Designing an antibody Fv against MinC

The starting design is an antibody Fv, with a heavy chain (HC) and a light chain (LC), set against the septum site-determining protein MinC from Burkholderiaceae. All structures and outcomes here are model predictions, untested by experiment.

Target sequence: MAPEQASEPVPVSNQPGGQTLVIDRPLRSGQQIYAKGDLVVLAPVSHGAEIIAEGNIHIYAPLRGRALAGVHGNHDARIFCTCLEPELISIAGIYRTTENPLPADVLGKAVQIRLEEEKLMIEPLRLT

Starting design: VH: EVQLQESGTELVKPGASVKISCKASGYTFTDFAIHWVKQRPEQGLEWIGYIDPEDGETKYNEKFKVKATLTADQSSSTAYMQLNSLTSEDSAVYFCKRNGDGSIASEYWGQGTTLTVSS VL: DIELTQSPSSLSASLGGKVTITCKASQDIIALLGWYQHKPGKGPRLLIHYASLLQPGIPSRFRGSGSGRDYSFSISNLEGGDIATYYCLQRFRGPTFGGGTKLEIK

Predicted structure:
Amino acid sequence: MAPEQASEPVPVSNQPGGQTLVIDRPLRSGQQIYAKGDLVVLAPVSHGAEIIAEGNIHIYAPLRGRALAGVHGNHDARIFCTCLEPELISIAGIYRTTENPLPADVLGKAVQIRLEEEKLMIEPLRLT
Amino acid sequence: EVQLQESGTELVKPGASVKISCKASGYTFTDFAIHWVKQRPEQGLEWIGYIDPEDGETKYNEKFKVKATLTADQSSSTAYMQLNSLTSEDSAVYFCKRNGDGSIASEYWGQGTTLTVSS
Amino acid sequence: DIELTQSPSSLSASLGGKVTITCKASQDIIALLGWYQHKPGKGPRLLIHYASLLQPGIPSRFRGSGSGRDYSFSISNLEGGDIATYYCLQRFRGPTFGGGTKLEIK
């Protein structure tokens, strides 16, 4: 498993249900990463790339692809991103695509994304 | 225009190896993974794996991990799939494909390579 | 592996009619399911992604729906050009295809 193969054998905190997977390489269109716990991405997530976590997702780079946190009904999961330009974001199966354009105050900005009463809330972060 | 041009029909003997090519044009080759799909008339479609042409990273369907080897040559913008120890079960049409850009919409497929393994 | 059970394996319908194809996954795939059209001599064509989102250029008479493990796909106002084999594909973990549905039009 650990899925992760290539570079991976022992992920950071690789324990069922709580382990954090850290990815430090760019993800290209057509690639997918799955984490059983939290996922931390330290490089760009390109259009057509897809990152999926049962826990939270932290992206310290541009998110241009798709991010799905809290899969399997974890409504408390959050997505944190320093540059939000996504094709899709989702928490616990509640998703938003580019067919509903993001407002200018969050597009390309640092945000947190959380679920409130089955609605995705996208909130700017103040990093400086 | 994005195009993926595959090698033509291949007729090979059991036990041999074959290397199928997928030449990309119309875009920056290293920006997109190349996926491979096997199609058999009676058994449908199977995903084989992908390669990242930038650094050569691969991911395989476990079923094909020993059978297939994916490589890419940046200088010729060509991805390759080598199939080893061929048997009649490997007779199929093999497609390369690239995902779309800018949206989750379009995919681009090669025309398919028909491989026939017979004695 | 995640298995997709696609039903039926073949269909026969009239021009102008409607058909429905189902795809059941062995586990929750969180709507990461696509529907492909495949005609002989051509590569597969993606029609619908995320269970219900039409690809650009695909007519609205093609529809998809579903969640969890249970997904369906329909074609209304059938045309001769719809003769093909249709596949569901999940991409949640390790892509796998359904067994396919051959559509014939009388």

Residues are numbered sequentially along each chain, not by an antibody scheme. The HC sits on the target loop from Arg28 to Gln31, where HC Asp52 forms a salt bridge with Arg28. The LC covers target strand residues Gln32, Tyr34, Glu50 and Leu88 and reaches loop residues Val71 and His72. Each variant is made from, and compared with, the incumbent, the best design so far.

What does threonine in place of LC Asp28 do to affinity for the target? It lowers predicted affinity sharply. The aspartate, in CDR-L1, rests against target His72, whereas the variant cannot be placed reliably. A carboxylate may suit that histidine better than a branched, neutral side chain.

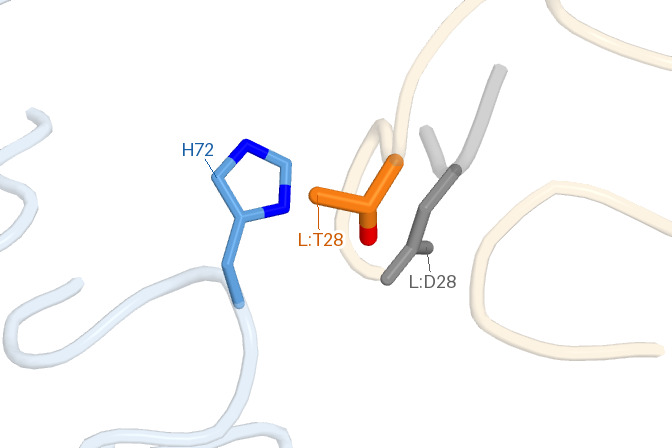
Threonine in place of LC Asp28 near target His72, overlaid on the earlier pose, with the old side chain gray, the new one orange and target residues blue. Dashes in these pictures mark polar contacts in a single prediction; the text goes by what most predictions agree on, which may be fewer bonds.

Will glycine in place of LC Ser52 let the binder engage the target more strongly? Yes, the model predicts so. This CDR-L2 serine only grazes target Tyr95, and glycine makes no lasting contact. LC Ile30 gains packing on target Tyr34 and LC Tyr50 on target Glu50, while HC Asp52 loses packing on target Arg28 and LC Arg93 on Tyr34. The benefit seems indirect, perhaps from a freer backbone. This variant becomes the incumbent.

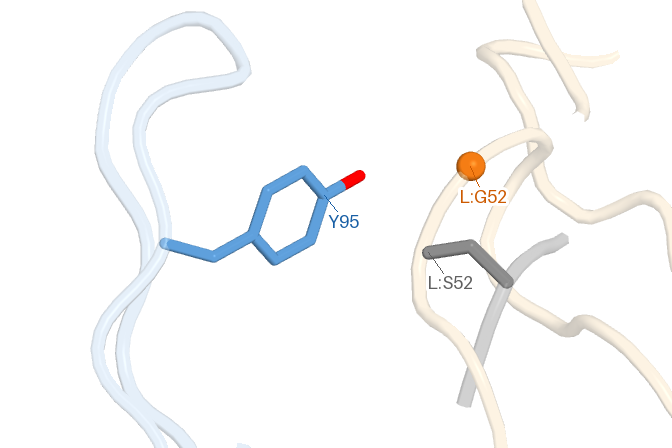
Glycine in place of LC Ser52, beside target Tyr95.

What would you expect histidine in place of LC Arg91 to do to binding strength? It is predicted to weaken it greatly. The CDR-L3 arginine forms a backbone hydrogen bond to target Gln32 and a salt bridge with Glu50, though it lies near the like charge of Arg66. Histidine hardly reaches Gln32 or Glu50 here. The binder shifts, losing contacts with target Arg66, Tyr95 and Thr97.

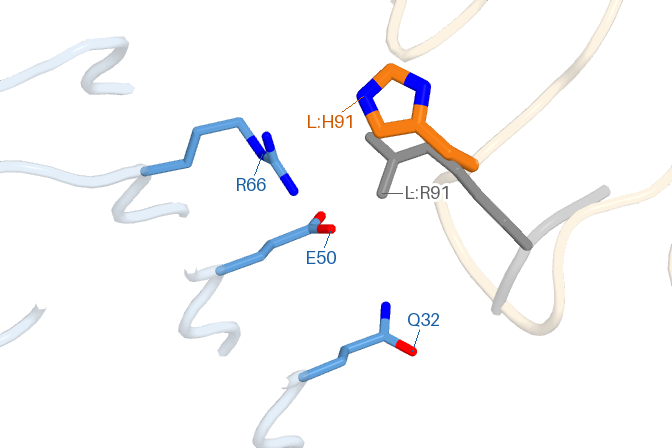
Histidine in place of LC Arg91, with target Gln32, Glu50 and Arg66.

How does lysine in place of HC Ser103 affect affinity? It leaves predicted affinity about the same. The CDR-H3 serine brushes target Arg66, Glu87 and Thr98. Lysine brushes only Thr98, forming no salt bridge, and HC Ile104 comes off target Thr97. The incumbent stays.

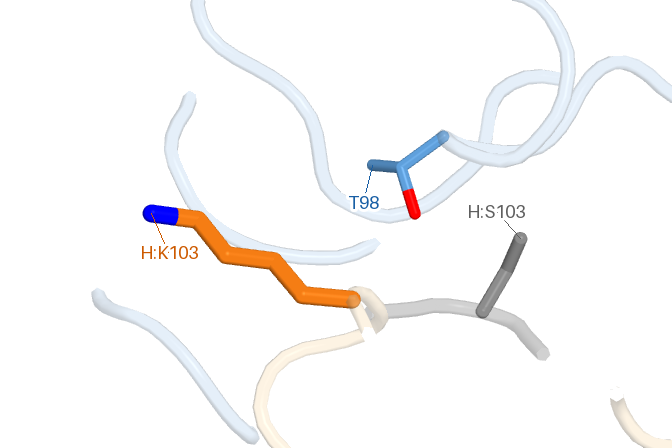
Lysine in place of HC Ser103 near target Thr98, with the old binder overlaid on the new pose.

Will valine in place of LC Leu53 strengthen the interaction? No, it is predicted to be far weaker. The CDR-L2 leucine lies against target Tyr95, and with valine the model finds no dependable arrangement. The shorter side chain may fall short of the aromatic ring.

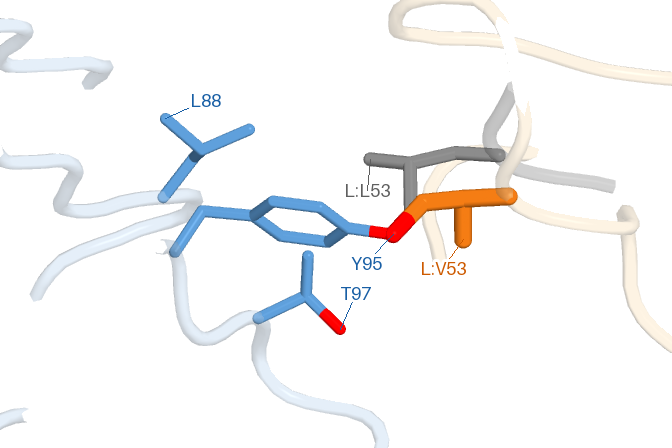
Valine in place of LC Leu53, with target Leu88, Tyr95 and Thr97.

What should we expect from threonine in place of HC Ser103? The model predicts much weaker binding. Serine's light touches on target Arg66, Glu87 and Thr98 give way to an uncertain pose. Since the larger lysine is tolerated, branching next to the backbone is a likelier problem than size.

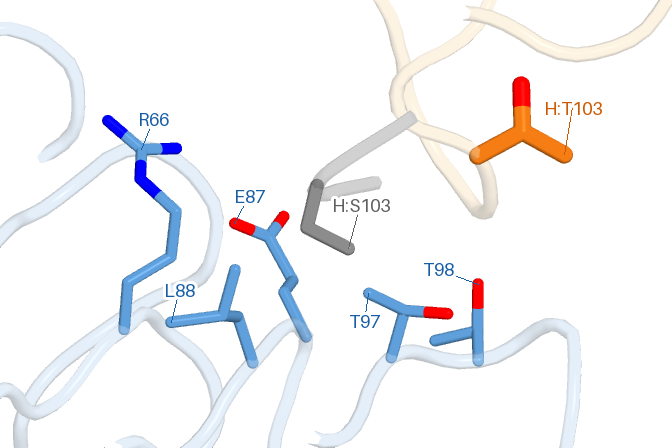
Threonine in place of HC Ser103, overlaid on the earlier pose, with target Arg66, Glu87, Leu88, Thr97 and Thr98.

What does arginine in place of HC Ser103 do to affinity? Very little, by prediction. Arginine keeps none of serine's faint contacts, and packing is lost between HC Ile104 and target Thr97 and between LC Leu53 and target Tyr95. Like lysine, it may be flexible enough to turn aside. Serine is retained.

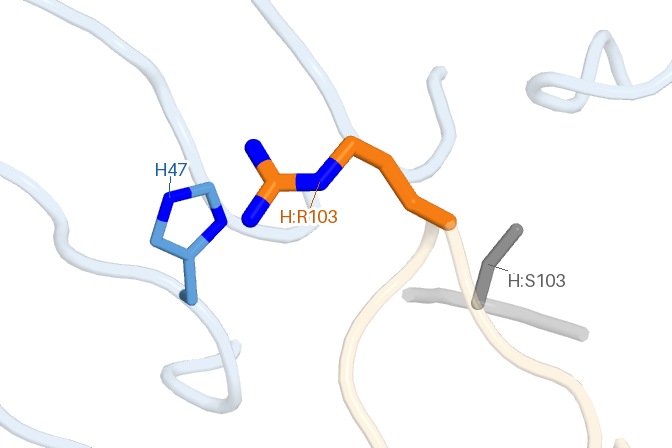
Arginine in place of HC Ser103 with target His47, the old binder overlaid on the new pose.

Will aspartate in place of HC Asn99 make the binder hold more tightly? Yes, in the model it does. In the incumbent this CDR-H3 asparagine has no stable contact, while aspartate skims target Ser29, Gly30 and Gly48. HC Ala33 gains a backbone hydrogen bond and packing with Ser29, and HC Tyr50 settles on Gly30. Better seating of the HC on this loop plausibly explains the gain, and the mutation is carried forward.

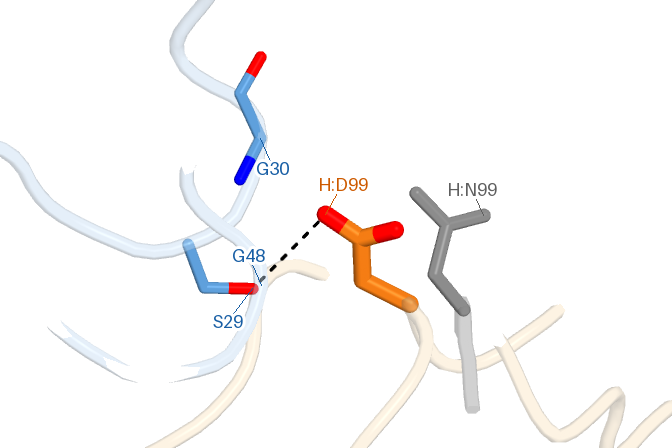
Aspartate in place of HC Asn99, with target Ser29, Gly30 and Gly48.

What would arginine in place of LC Ala31 likely do to binding? It is expected to weaken it. The CDR-L1 alanine has no regular contact, and arginine just reaches target Tyr95. New contacts appear with target Arg28, Gln32 and Ile52, including a salt bridge from HC Glu54 to Arg28. These apparently fail to offset HC Ala33 leaving target Ser29 and LC Ile30 leaving target Tyr34.

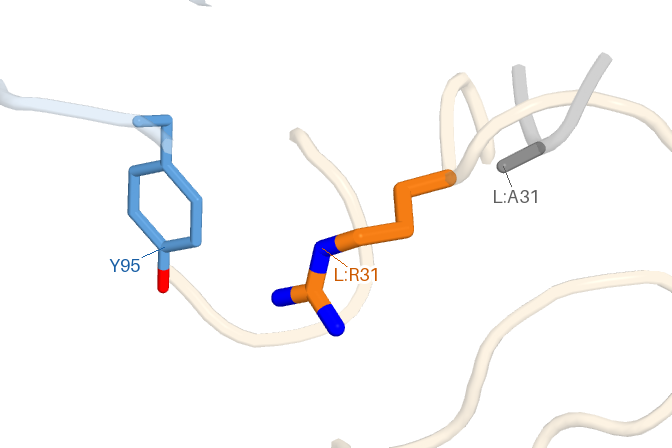
Arginine in place of LC Ala31, beside target Tyr95.

What does valine in place of LC Leu53 do to affinity now that HC Asp99 is present? It again lowers predicted affinity steeply. Leucine now only skirts target Leu88 and Thr97, yet the valine variant still has no trustworthy placement. Such slight contacts do not explain the loss.

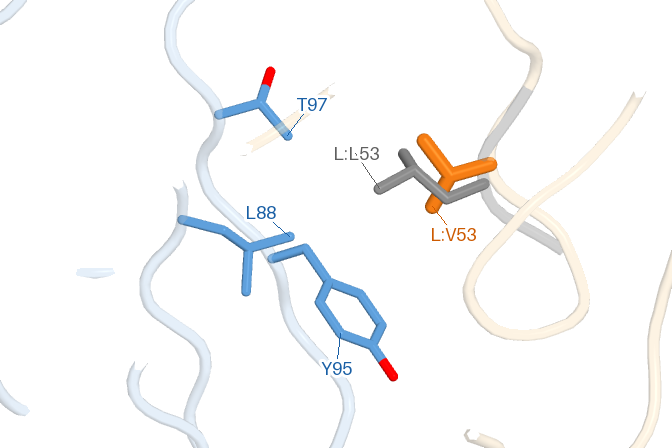
Valine in place of LC Leu53, overlaid on the earlier pose, with target Leu88, Tyr95 and Thr97.

Will glutamate in place of HC Ser103 tighten binding? No, it is expected to loosen it greatly. Both side chains merely graze target Thr98. HC Glu54 gains a salt bridge with target Arg28, but HC Phe32, LC Ile30 and LC Leu32 lose their packing on target His47, Tyr34 and Ile52, respectively. Negative charge may be unwelcome near target Glu87.

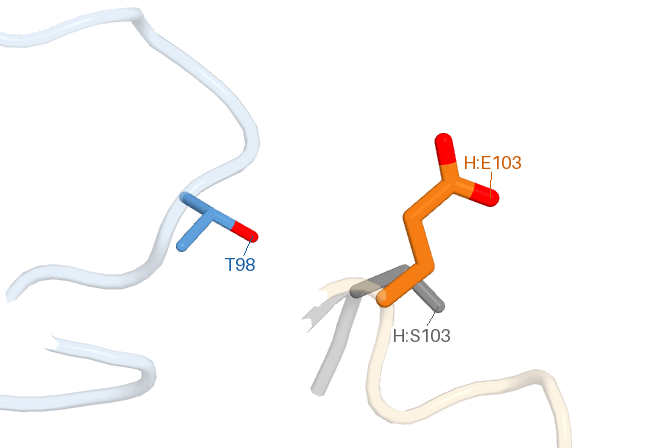
Glutamate in place of HC Ser103, beside target Thr98.

What would you anticipate from histidine in place of LC Leu53? Binding is predicted to be far weaker. Histidine trades light contact with target Leu88 and Thr97 for a hydrogen bond to Glu99, while LC Leu32 slips off target Ile52. Together with valine, this suggests that the site needs both leucine's shape and its nonpolar character.

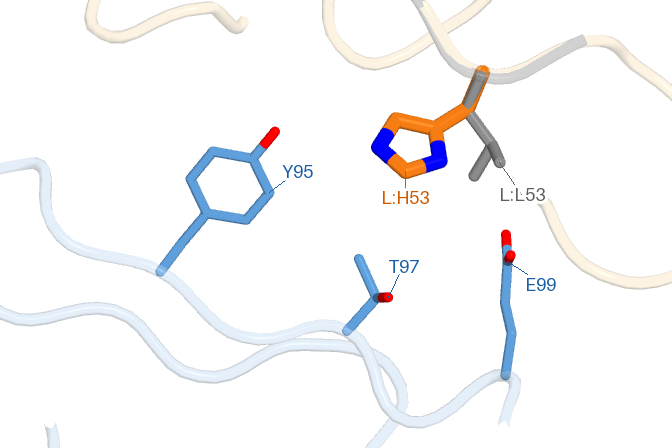
Histidine in place of LC Leu53, with target Tyr95, Thr97 and Glu99 and the old binder overlaid on the new pose.

What does histidine in place of LC Arg91 do to affinity in the present incumbent? It raises predicted affinity. This time histidine keeps the backbone hydrogen bond to target Gln32 and replaces the Glu50 salt bridge with a hydrogen bond, though LC Leu32 loses packing on target Ile52. The like-charge pairing with target Arg66 is gone. Only HC Asp99 distinguishes this from the earlier histidine variant, so it may steady a pose in which the shorter side chain reaches its partners. This variant is the new incumbent.

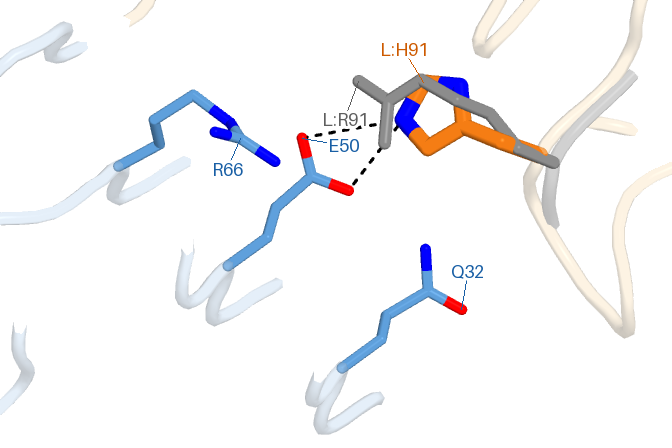
Histidine in place of LC Arg91, shown with target Gln32, Glu50 and Arg66.

Will tyrosine in place of HC Phe32 give a firmer grip? No, predicted binding is about as strong. Either CDR-H1 ring lies against target His47, and the added hydroxyl finds no evident partner. Phenylalanine stays.

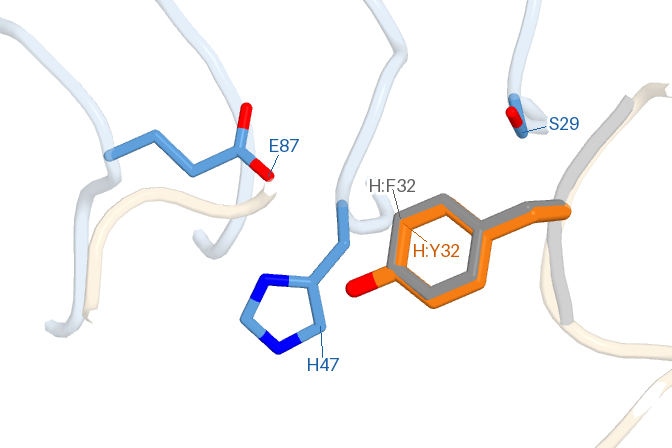
Tyrosine in place of HC Phe32, with target Ser29, His47 and Glu87.

What would glutamine in place of HC Gly102 do to binding strength, if anything? Nothing much, the model predicts. The CDR-H3 glycine brushes target Glu87, and glutamine brushes Thr98 too. HC Asp31 gains a backbone hydrogen bond and packing with target His47, to no net benefit, so the mutation is not kept.

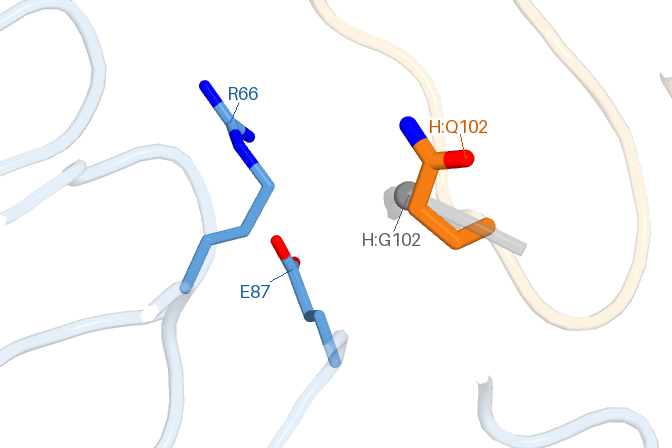
Glutamine in place of HC Gly102, with target Arg66 and Glu87.

How does phenylalanine in place of LC Leu32 change affinity? It lowers predicted affinity greatly. The CDR-L1 leucine sits lightly by target Gln32, Glu50, Ile52 and Leu68, while phenylalanine presses on the last three. Despite the added contact, the ring may be too bulky here, or may crowd the charged Glu50.

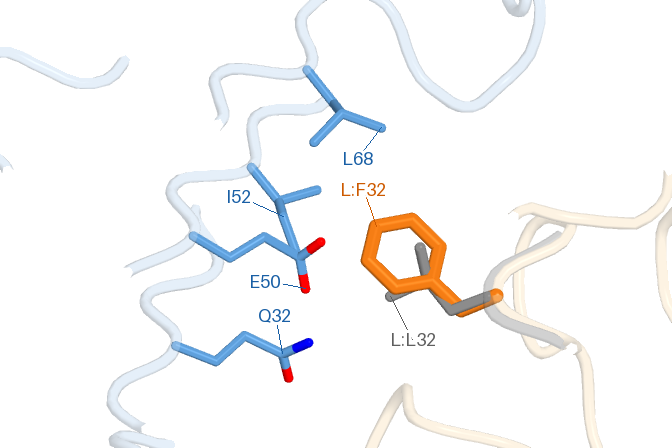
Phenylalanine in place of LC Leu32, with target Gln32, Glu50, Ile52 and Leu68.

Will glycine in place of LC Leu32 help the binder engage more strongly? No, far less strongly, the model predicts. Leucine's light contacts vanish. LC Tyr50 and LC Phe92 gain contacts with target Arg66, Gln32 and Ile52, but packing on target Tyr34, Leu68 and Glu99 is lost. Leucine seems to be a spacer of suitable size.

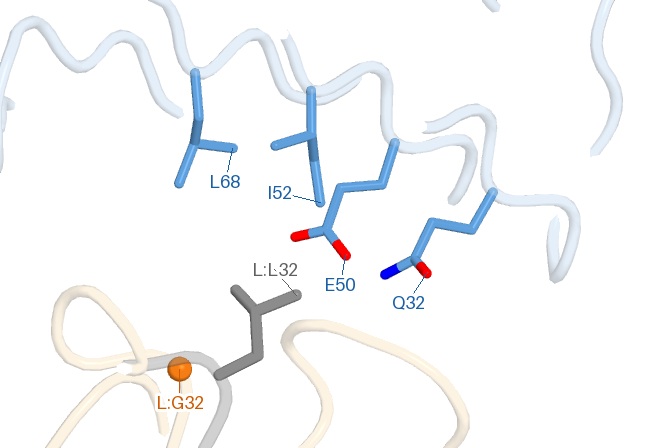
Glycine in place of LC Leu32, with target Gln32, Glu50, Ile52 and Leu68.

The best design overall carries glycine in place of LC Ser52, aspartate in place of HC Asn99 and histidine in place of LC Arg91. It is predicted to bind far better than the start, with a confidently modelled interface.

Final design: VH: EVQLQESGTELVKPGASVKISCKASGYTFTDFAIHWVKQRPEQGLEWIGYIDPEDGETKYNEKFKVKATLTADQSSSTAYMQLNSLTSEDSAVYFCKRDGDGSIASEYWGQGTTLTVSS VL: DIELTQSPSSLSASLGGKVTITCKASQDIIALLGWYQHKPGKGPRLLIHYAGLLQPGIPSRFRGSGSGRDYSFSISNLEGGDIATYYCLQHFRGPTFGGGTKLEIK

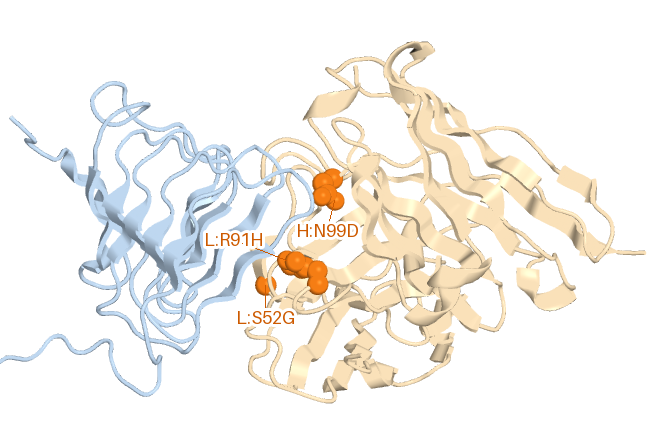
The whole final complex, with the target pale blue, the binder pale orange and side chains that differ from the start as orange spheres.

So what does this target want from a binder? The predictions favor an HC seated closely on target Arg28 to Gly30, with HC Asp52 pairing with Arg28, HC Ala33 bonding through its backbone to Ser29, and aspartate at HC 99. Either phenylalanine or tyrosine at HC 32 covers target His47.

On the strands, LC Tyr50 hydrogen-bonds to target Glu50 and Arg66 and lies across Leu68, Leu88 and Tyr95. Histidine at LC 91 suits Gln32 and Glu50, but only alongside HC Asp99. Nonpolar LC Ile30 and LC Phe92 cover target Tyr34, and LC Asp28 supplies a hydrogen bond to target His72.

The predictions also favor glycine at LC 52 and leucine at LC 32 and LC 53. They argue against resizing those leucines, and against threonine at LC 28, arginine at LC 31, and threonine or glutamate at HC 103. An added hydrogen bond or salt bridge is a poor trade when existing packing is lost with it.